Student: How does a small protein grip a run of strands where greasy side chains lie among charged ones? That is the problem posed by this site on a DUF4864 domain-containing protein from Rhodocytophaga.

The target is: MLIHLSIDQPMPSPDILPQQVVAIQLKALQDNDETNTGISITFNFAAPDNKAYTGPLDKFIQLVKNPVYAPLLNFKKCEVNKIHIEGDEAQQIVIITDQTGKKSAFLFSLSKQQNGPYQNCWMTDSVIRLAYEDKLVKA

The starting binder, a 69-residue minibinder, is: MELILDLRDLSELLAVLFFLMKNKNVTPFAMITESDNGKKYRIIVKFNSDVPDEEIKRIKERLYRILKQ

The two are predicted to dock like this:
Amino acid sequence: MLIHLSIDQPMPSPDILPQQVVAIQLKALQDNDETNTGISITFNFAAPDNKAYTGPLDKFIQLVKNPVYAPLLNFKKCEVNKIHIEGDEAQQIVIITDQTGKKSAFLFSLSKQQNGPYQNCWMTDSVIRLAYEDKLVKA
Amino acid sequence: MELILDLRDLSELLAVLFFLMKNKNVTPFAMITESDNGKKYRIIVKFNSDVPDEEIKRIKERLYRILKQ
Repeated sequence: MLIHLSIDQPMPSPDILPQQVVAIQLKALQDNDETNTGISITFNFAAPDNKAYTGPLDKFIQLVKNPVYAPLLNFKKCEVNKIHIEGDEAQQIVIITDQTGKKSAFLFSLSKQQNGPYQNCWMTDSVIRLAYEDKLVKA
Repeated sequence: MELILDLRDLSELLAVLFFLMKNKNVTPFAMITESDNGKKYRIIVKFNSDVPDEEIKRIKERLYRILKQ
């Protein structure tokens, strides 16, 4: 009989700052492998309305692997700005350099949950790709 | 009608985006351009059709205050 050991995944917590929520997701996506555990961790931090729209997890995996979002997977490096927080809302821009050296930018929008099982936890409402023009790297 | 805003840094970009994304009368489009001299930050503000001139004026005044601060 094969015993399957579950690895505890990061989950939202009131002790996790919004920039740390983004950092956890970026690290998970960078280290994503054939099991898609990194994408699963990212989905843990999706706010309920986001999960309802992008889920279930199998659908979310396909969305992240779409060419628009795929640069977030296994990227070479990322640059983040200082997070912008107003009340219970936060935004952070992430610039991704993929393995080919191509850059892309993403806007992470987060909110602190007001009720439910993750009350007072920061969670991701959306990730939107921004226009990025890199005049240093022209292919 | 469109406005083009050239912003000094990412902090201004996010502050302006935060305001514009909450406004039902506009559709913001943010662009980051990287060159040898660093990054440029630009927002193109597209006013939706049928927005009254008075509301356009109020949005411009608010943008001016955000950029002045």

Tutor: Every structure and outcome we discuss is computed, not measured. The binder lays its first helix across target residues including His84, Gln91 and Ile93, while its second strand pairs with the target's backbone from Ala131 to Lys135.

Student: Round one is Glu34→Leu, in that strand. Besides backbone pairing, the glutamate forms a salt bridge with the target's Lys103 and hydrogen-bonds to and rests against Tyr132, though it lies near the like-charged Asp134.

Tutor: The prediction is a large loss, with no reliable placement for the binder. Leucine can make neither the salt bridge nor the side-chain hydrogen bond, which probably outweighs any relief from repulsion.

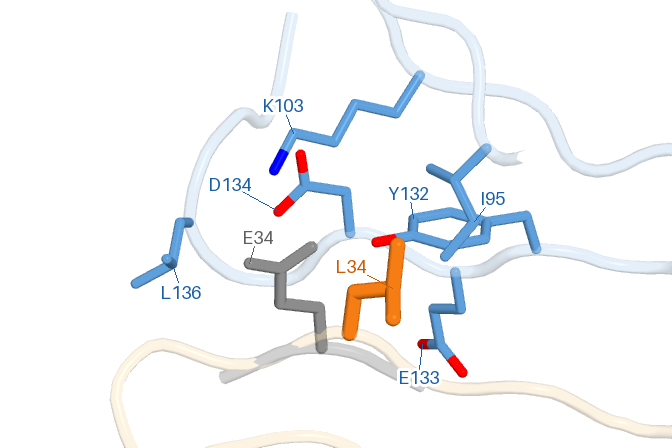
Glu34→Leu, overlaid on the earlier pose near the target's Lys103, Tyr132 and Asp134, with the old side chain gray, the new one orange and target residues blue. Here and below, any dashes link polar atoms that lie close in one sampled model; some don't hold up in repeat predictions, and the text doesn't count them.

Student: What about Leu14→Tyr/Lys39→Asn? Leu14, in the helix, sits against the target's His84, Gln91 and Ile93. Lys39, in the third strand, pairs with Glu79 and touches Ile95.

Tutor: The pair is disfavored by the calculation, and the binding arrangement becomes uncertain. Tyrosine may be too bulky, or asparagine too short, but we cannot separate their effects.

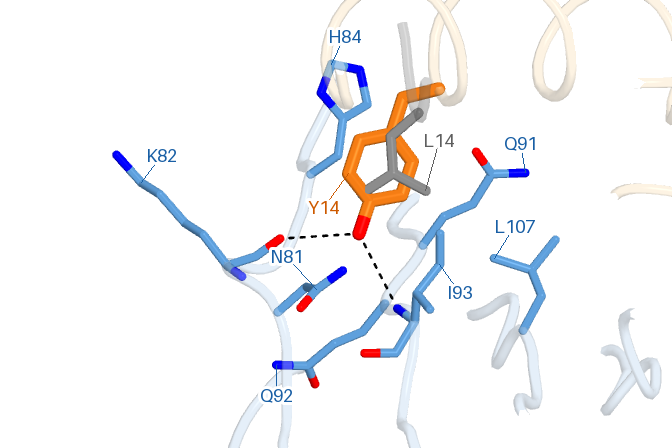
Leu14→Tyr beside the target's His84, Gln91 and Ile93.

Student: Next is Asp36→Thr, in the loop after the pairing strand. The aspartate leans on the target's Leu136.

Tutor: It comes out far behind in the prediction, without a dependable pose. Threonine branches close to the backbone and may suit this loop's shape poorly.

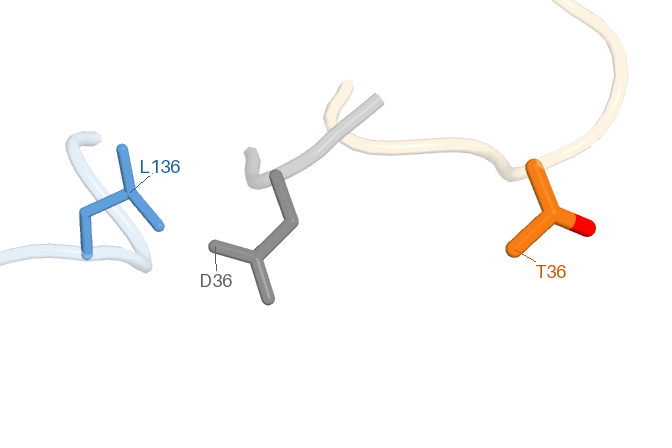
Asp36→Thr, overlaid on the earlier pose near the target's Leu136.

Student: And Met31→Glu, where the methionine in the pairing strand rests on the target's Ala131?

Tutor: The predicted effect is neutral. Glutamate keeps that contact, though it brings a like charge near the target's Glu133. Another flexible, unbranched chain seems acceptable here. The starting design remains the current lead.

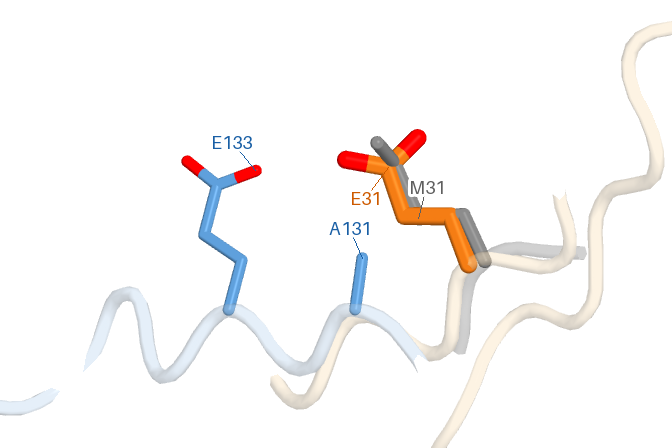
Met31→Glu with the target's Ala131 and Glu133.

Student: Back in the loop, what does Asp36→Gln do to the residue touching the target's Leu136?

Tutor: It is predicted to impair binding severely, and no convincing complex emerges. Both threonine and glutamine depart from aspartate's shape as well as removing its charge, so either property could matter.

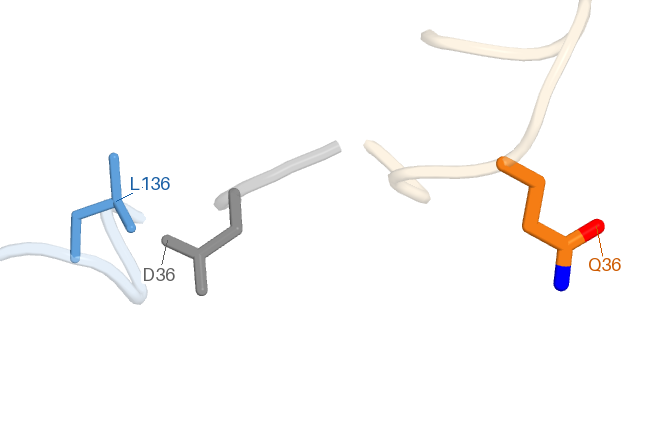
Asp36→Gln, overlaid on the earlier pose beside the target's Leu136.

Student: Round six is Ser11→Asp/Asp36→Asn. Ser11, in the helix, has no consistent target contact, and Asp36 still lies against Leu136.

Tutor: This is a predicted gain, and both substitutions enter the current lead. Asp11 hydrogen-bonds to the backbone of the target's Lys82, and Asn36 to that of Val137. The binder's Leu10 also picks up Ile95, and its Leu14 picks up Gln92. Asparagine keeps aspartate's shape, suggesting that geometry matters more than charge at 36, but neither substitution can take the credit alone.

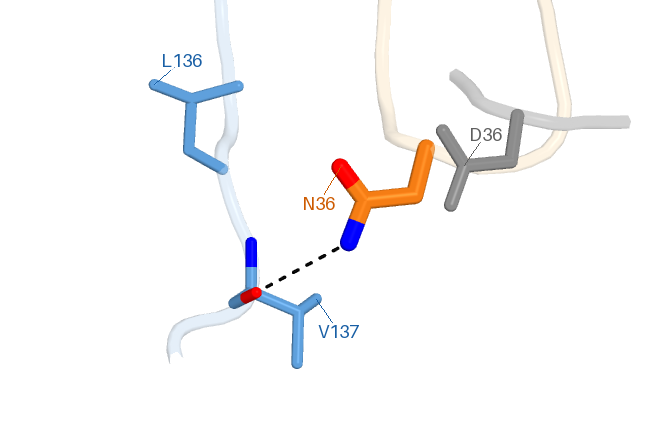
Asp36→Asn near the target's Leu136 and Val137.

Student: How does Ala30→Ile fare? The alanine, in the pairing strand, makes a backbone hydrogen bond with the target's Ala131.

Tutor: The predicted effect is strongly negative, leaving the binder's position in doubt. Isoleucine could offer the same backbone bond, so its larger side chain may crowd the strand out of place.

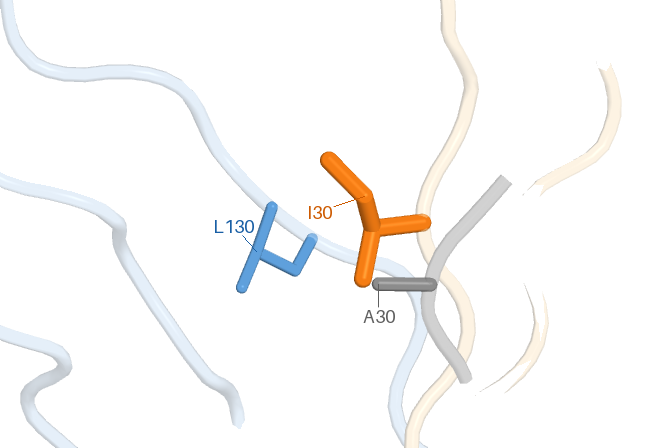
Ala30→Ile next to the target's Leu130.

Student: Then Leu14→Met. The leucine now nestles among the target's His84, Gln91, Gln92 and Ile93.

Tutor: It comes out behind in the prediction. Methionine keeps those neighbors and reaches Leu107, but the binder's Leu10 loses Ile95 and its Asp11 loses the bond to Lys82. The longer chain may shift the helix. A need for leucine's compact shape would also fit the earlier round containing tyrosine.

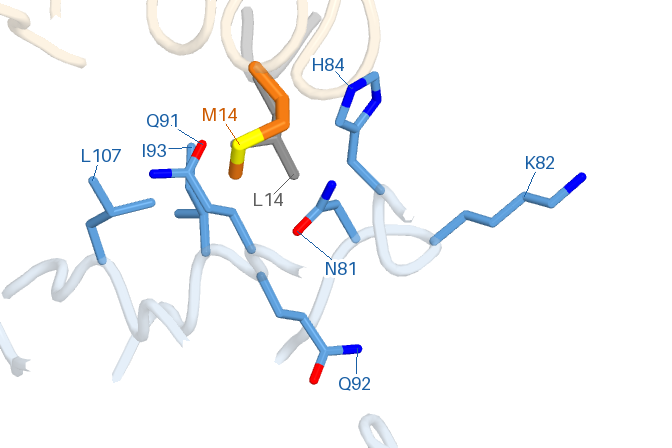
Leu14→Met amid the target's His84, Gln91, Gln92, Ile93 and Leu107.

Student: What happens with Asp11→Pro, given the aspartate's hydrogen bond to the target's Lys82 backbone?

Tutor: The calculation disfavors it heavily and finds no trustworthy pose. Proline cannot make that side-chain bond, and its ring may also distort the helix.

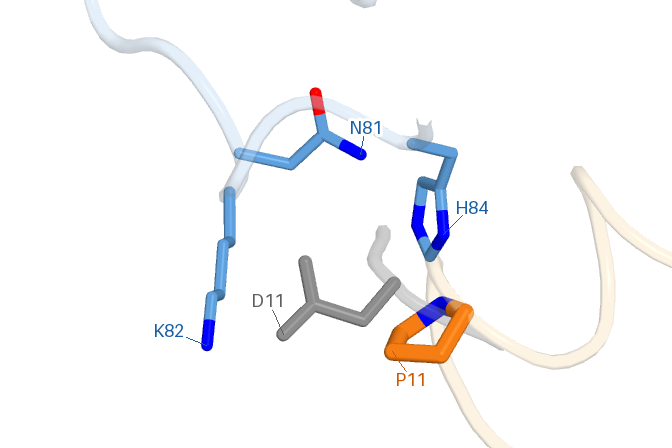
Asp11→Pro near the target's Asn81, Lys82 and His84.

Student: Round ten is Leu17→Phe, further along the helix, where leucine only grazes the target's Leu107.

Tutor: That is a predicted loss. The ring does settle against Leu107 and Leu130, but the binder's Asp11, Leu14 and Met21 lose their contacts with Lys82, Gln92 and Leu107, respectively. Filling one gap apparently disturbs the seating of the whole helix.

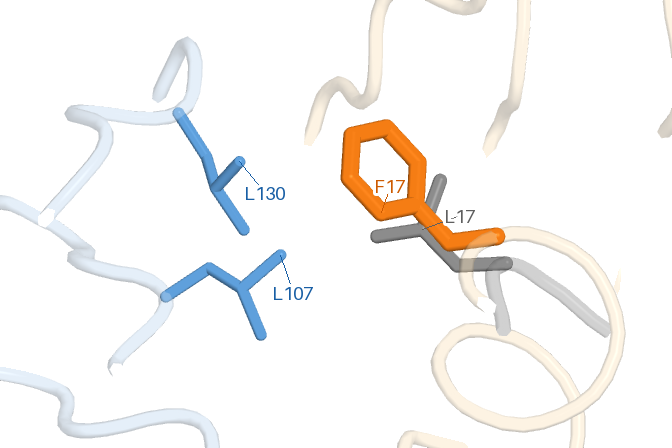
Leu17→Phe with the target's Leu107 and Leu130.

Student: And Lys22→Arg? This helix lysine forms a salt bridge with the target's Glu89.

Tutor: It is predicted to improve binding greatly, and it joins the current lead. The salt bridge remains, and the binder's Leu17 now rests on Leu107. Arginine's broad, flat charged group may engage the carboxylate better and steady the helix, although the contacts alone do not explain so large an effect.

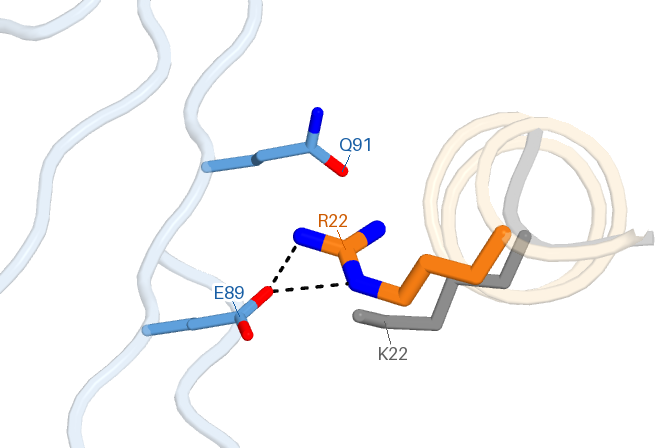
Lys22→Arg beside the target's Glu89 and Gln91.

Student: Next comes Thr33→Arg in the pairing strand. In the current lead, threonine just brushes the target's Glu133 and Lys135.

Tutor: The predicted effect is negative, even though arginine lies against Glu133 and forms a salt bridge with it. The contacts give no clear reason. Perhaps threonine's preference for strand geometry is worth more than the added charge pair.

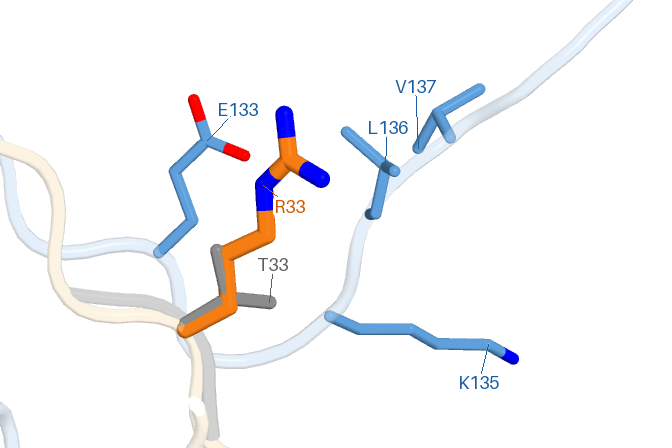
Thr33→Arg near the target's Glu133 and Lys135.

Student: What of Met31→Trp, again replacing the methionine on the target's Ala131?

Tutor: It falls far behind in the prediction. Tryptophan still touches Ala131, but the binder's Asp11 loses its bond to Lys82. Since glutamate is tolerated, rigid bulk is the likely trouble, perhaps shifting the binder as a whole.

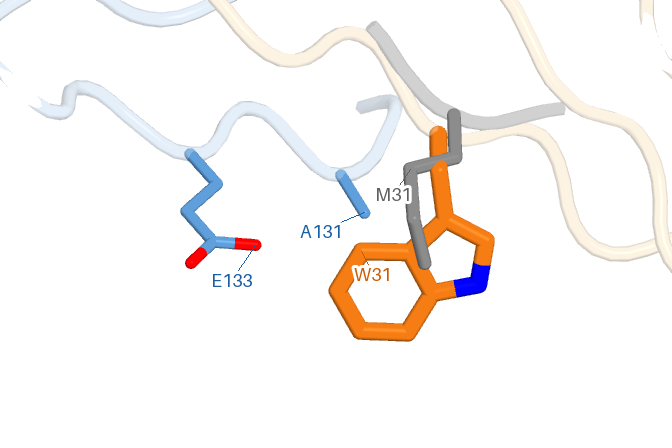
Met31→Trp with the target's Ala131 and Glu133.

Student: Round fourteen is Asp11→Arg. The aspartate now hydrogen-bonds to the target's Asn81 as well as the Lys82 backbone.

Tutor: The result is a large predicted loss, with no credible docking. Arginine is much longer, and donates hydrogen bonds where aspartate accepts them. Taken with proline, and with serine being workable at the start, this suggests that the position suits a short polar residue.

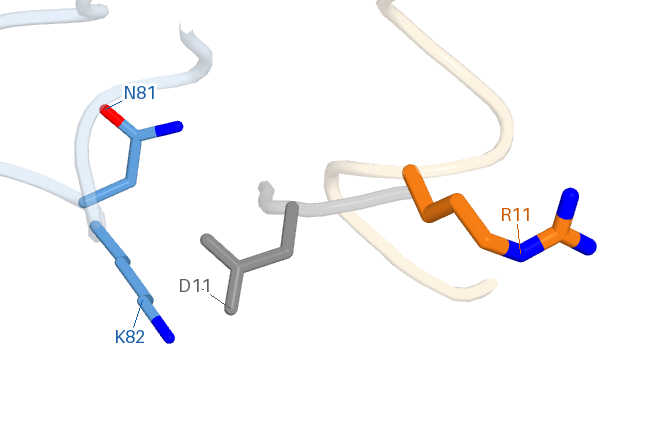
Asp11→Arg beside the target's Asn81 and Lys82.

Student: How about Lys39→Met? The lysine has its salt bridge with the target's Glu79 and its contact with Ile95, and sits near the like-charged Lys103.

Tutor: This is favored by the calculation and is carried into the current lead. Methionine trades those contacts for one with Tyr132. The binder's Met31 gains Glu133, while its Leu17 loses its hold on Leu107. Nonpolar packing and relief from repulsion plausibly outweigh the salt bridge. Asparagine would also remove the charge but offers little greasy surface, though its round is confounded by the tyrosine at 14.

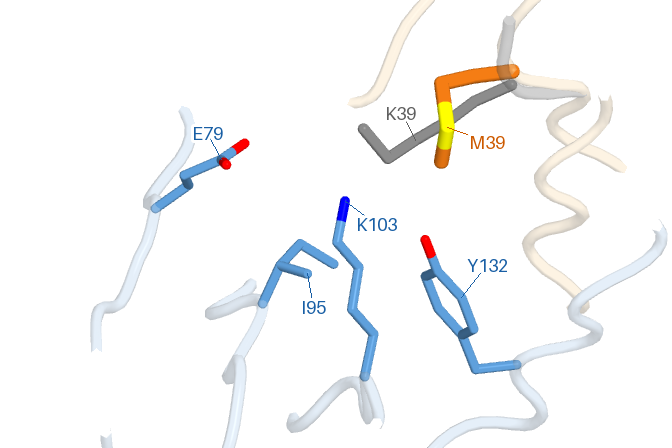
Lys39→Met among the target's Glu79, Ile95, Lys103 and Tyr132.

Student: And Leu17→Ile, with leucine once more only skimming the target's Leu107?

Tutor: The calculation strongly disfavors it. Isoleucine makes only glancing contact with Gln91, Ile93 and Leu107, and the binder's Leu14 loses Gln92. Branching near the backbone is less comfortable in a helix, and, as with phenylalanine, the altered shape may unsettle its neighbors.

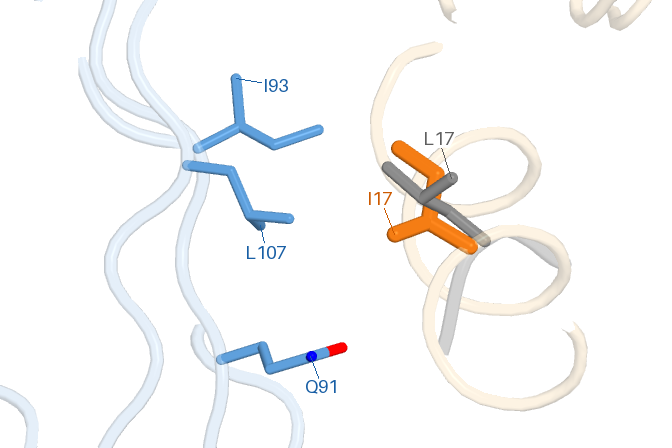
Leu17→Ile near the target's Gln91, Ile93 and Leu107.

Student: Which design is best overall, then?

Tutor: The one carrying Ser11→Asp/Lys22→Arg/Asp36→Asn/Lys39→Met. It comes out far ahead of the start in the prediction, with a confidently modelled interface.

Its sequence is: MELILDLRDLDELLAVLFFLMRNKNVTPFAMITESNNGMKYRIIVKFNSDVPDEEIKRIKERLYRILKQ

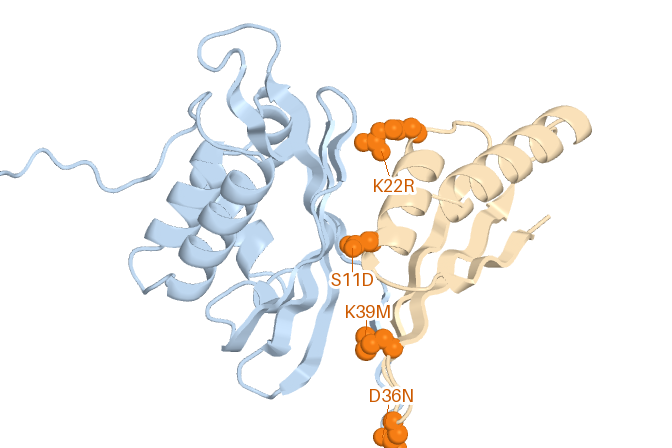
The final complex, with the target pale blue, the binder pale orange and the side chains that differ from the start as orange spheres.

Student: So what does this target want from a binder?

Tutor: The predictions favor a closely fitted nonpolar helix face with polar anchors at either end. The binder's Leu10, Leu13 and Leu14 cover the target's Ile93, Phe18 lies by His84 and Gln91, and Met21 meets Leu107. Leucine is preferred at 14 and 17. The favored anchors are a short hydrogen-bond acceptor at 11, facing Asn81 and Lys82, and arginine at 22, facing Glu89.

Alongside, the binder's Ile32 and Glu34 pair with the target's backbone from Ala131 to Lys135, and Glu34's carboxylate engages Lys103 and Tyr132. The calculation favors a small residue at 30, a slender one at 31, threonine at 33, the shape of asparagine or aspartate at 36, and methionine at 39 against Tyr132.

It disfavors extra bulk at 17, 30 and 31, proline or arginine at 11, isoleucine at 17, threonine or glutamine at 36, and a greasy replacement for Glu34. A new contact can still bring a predicted loss, especially when existing ones give way.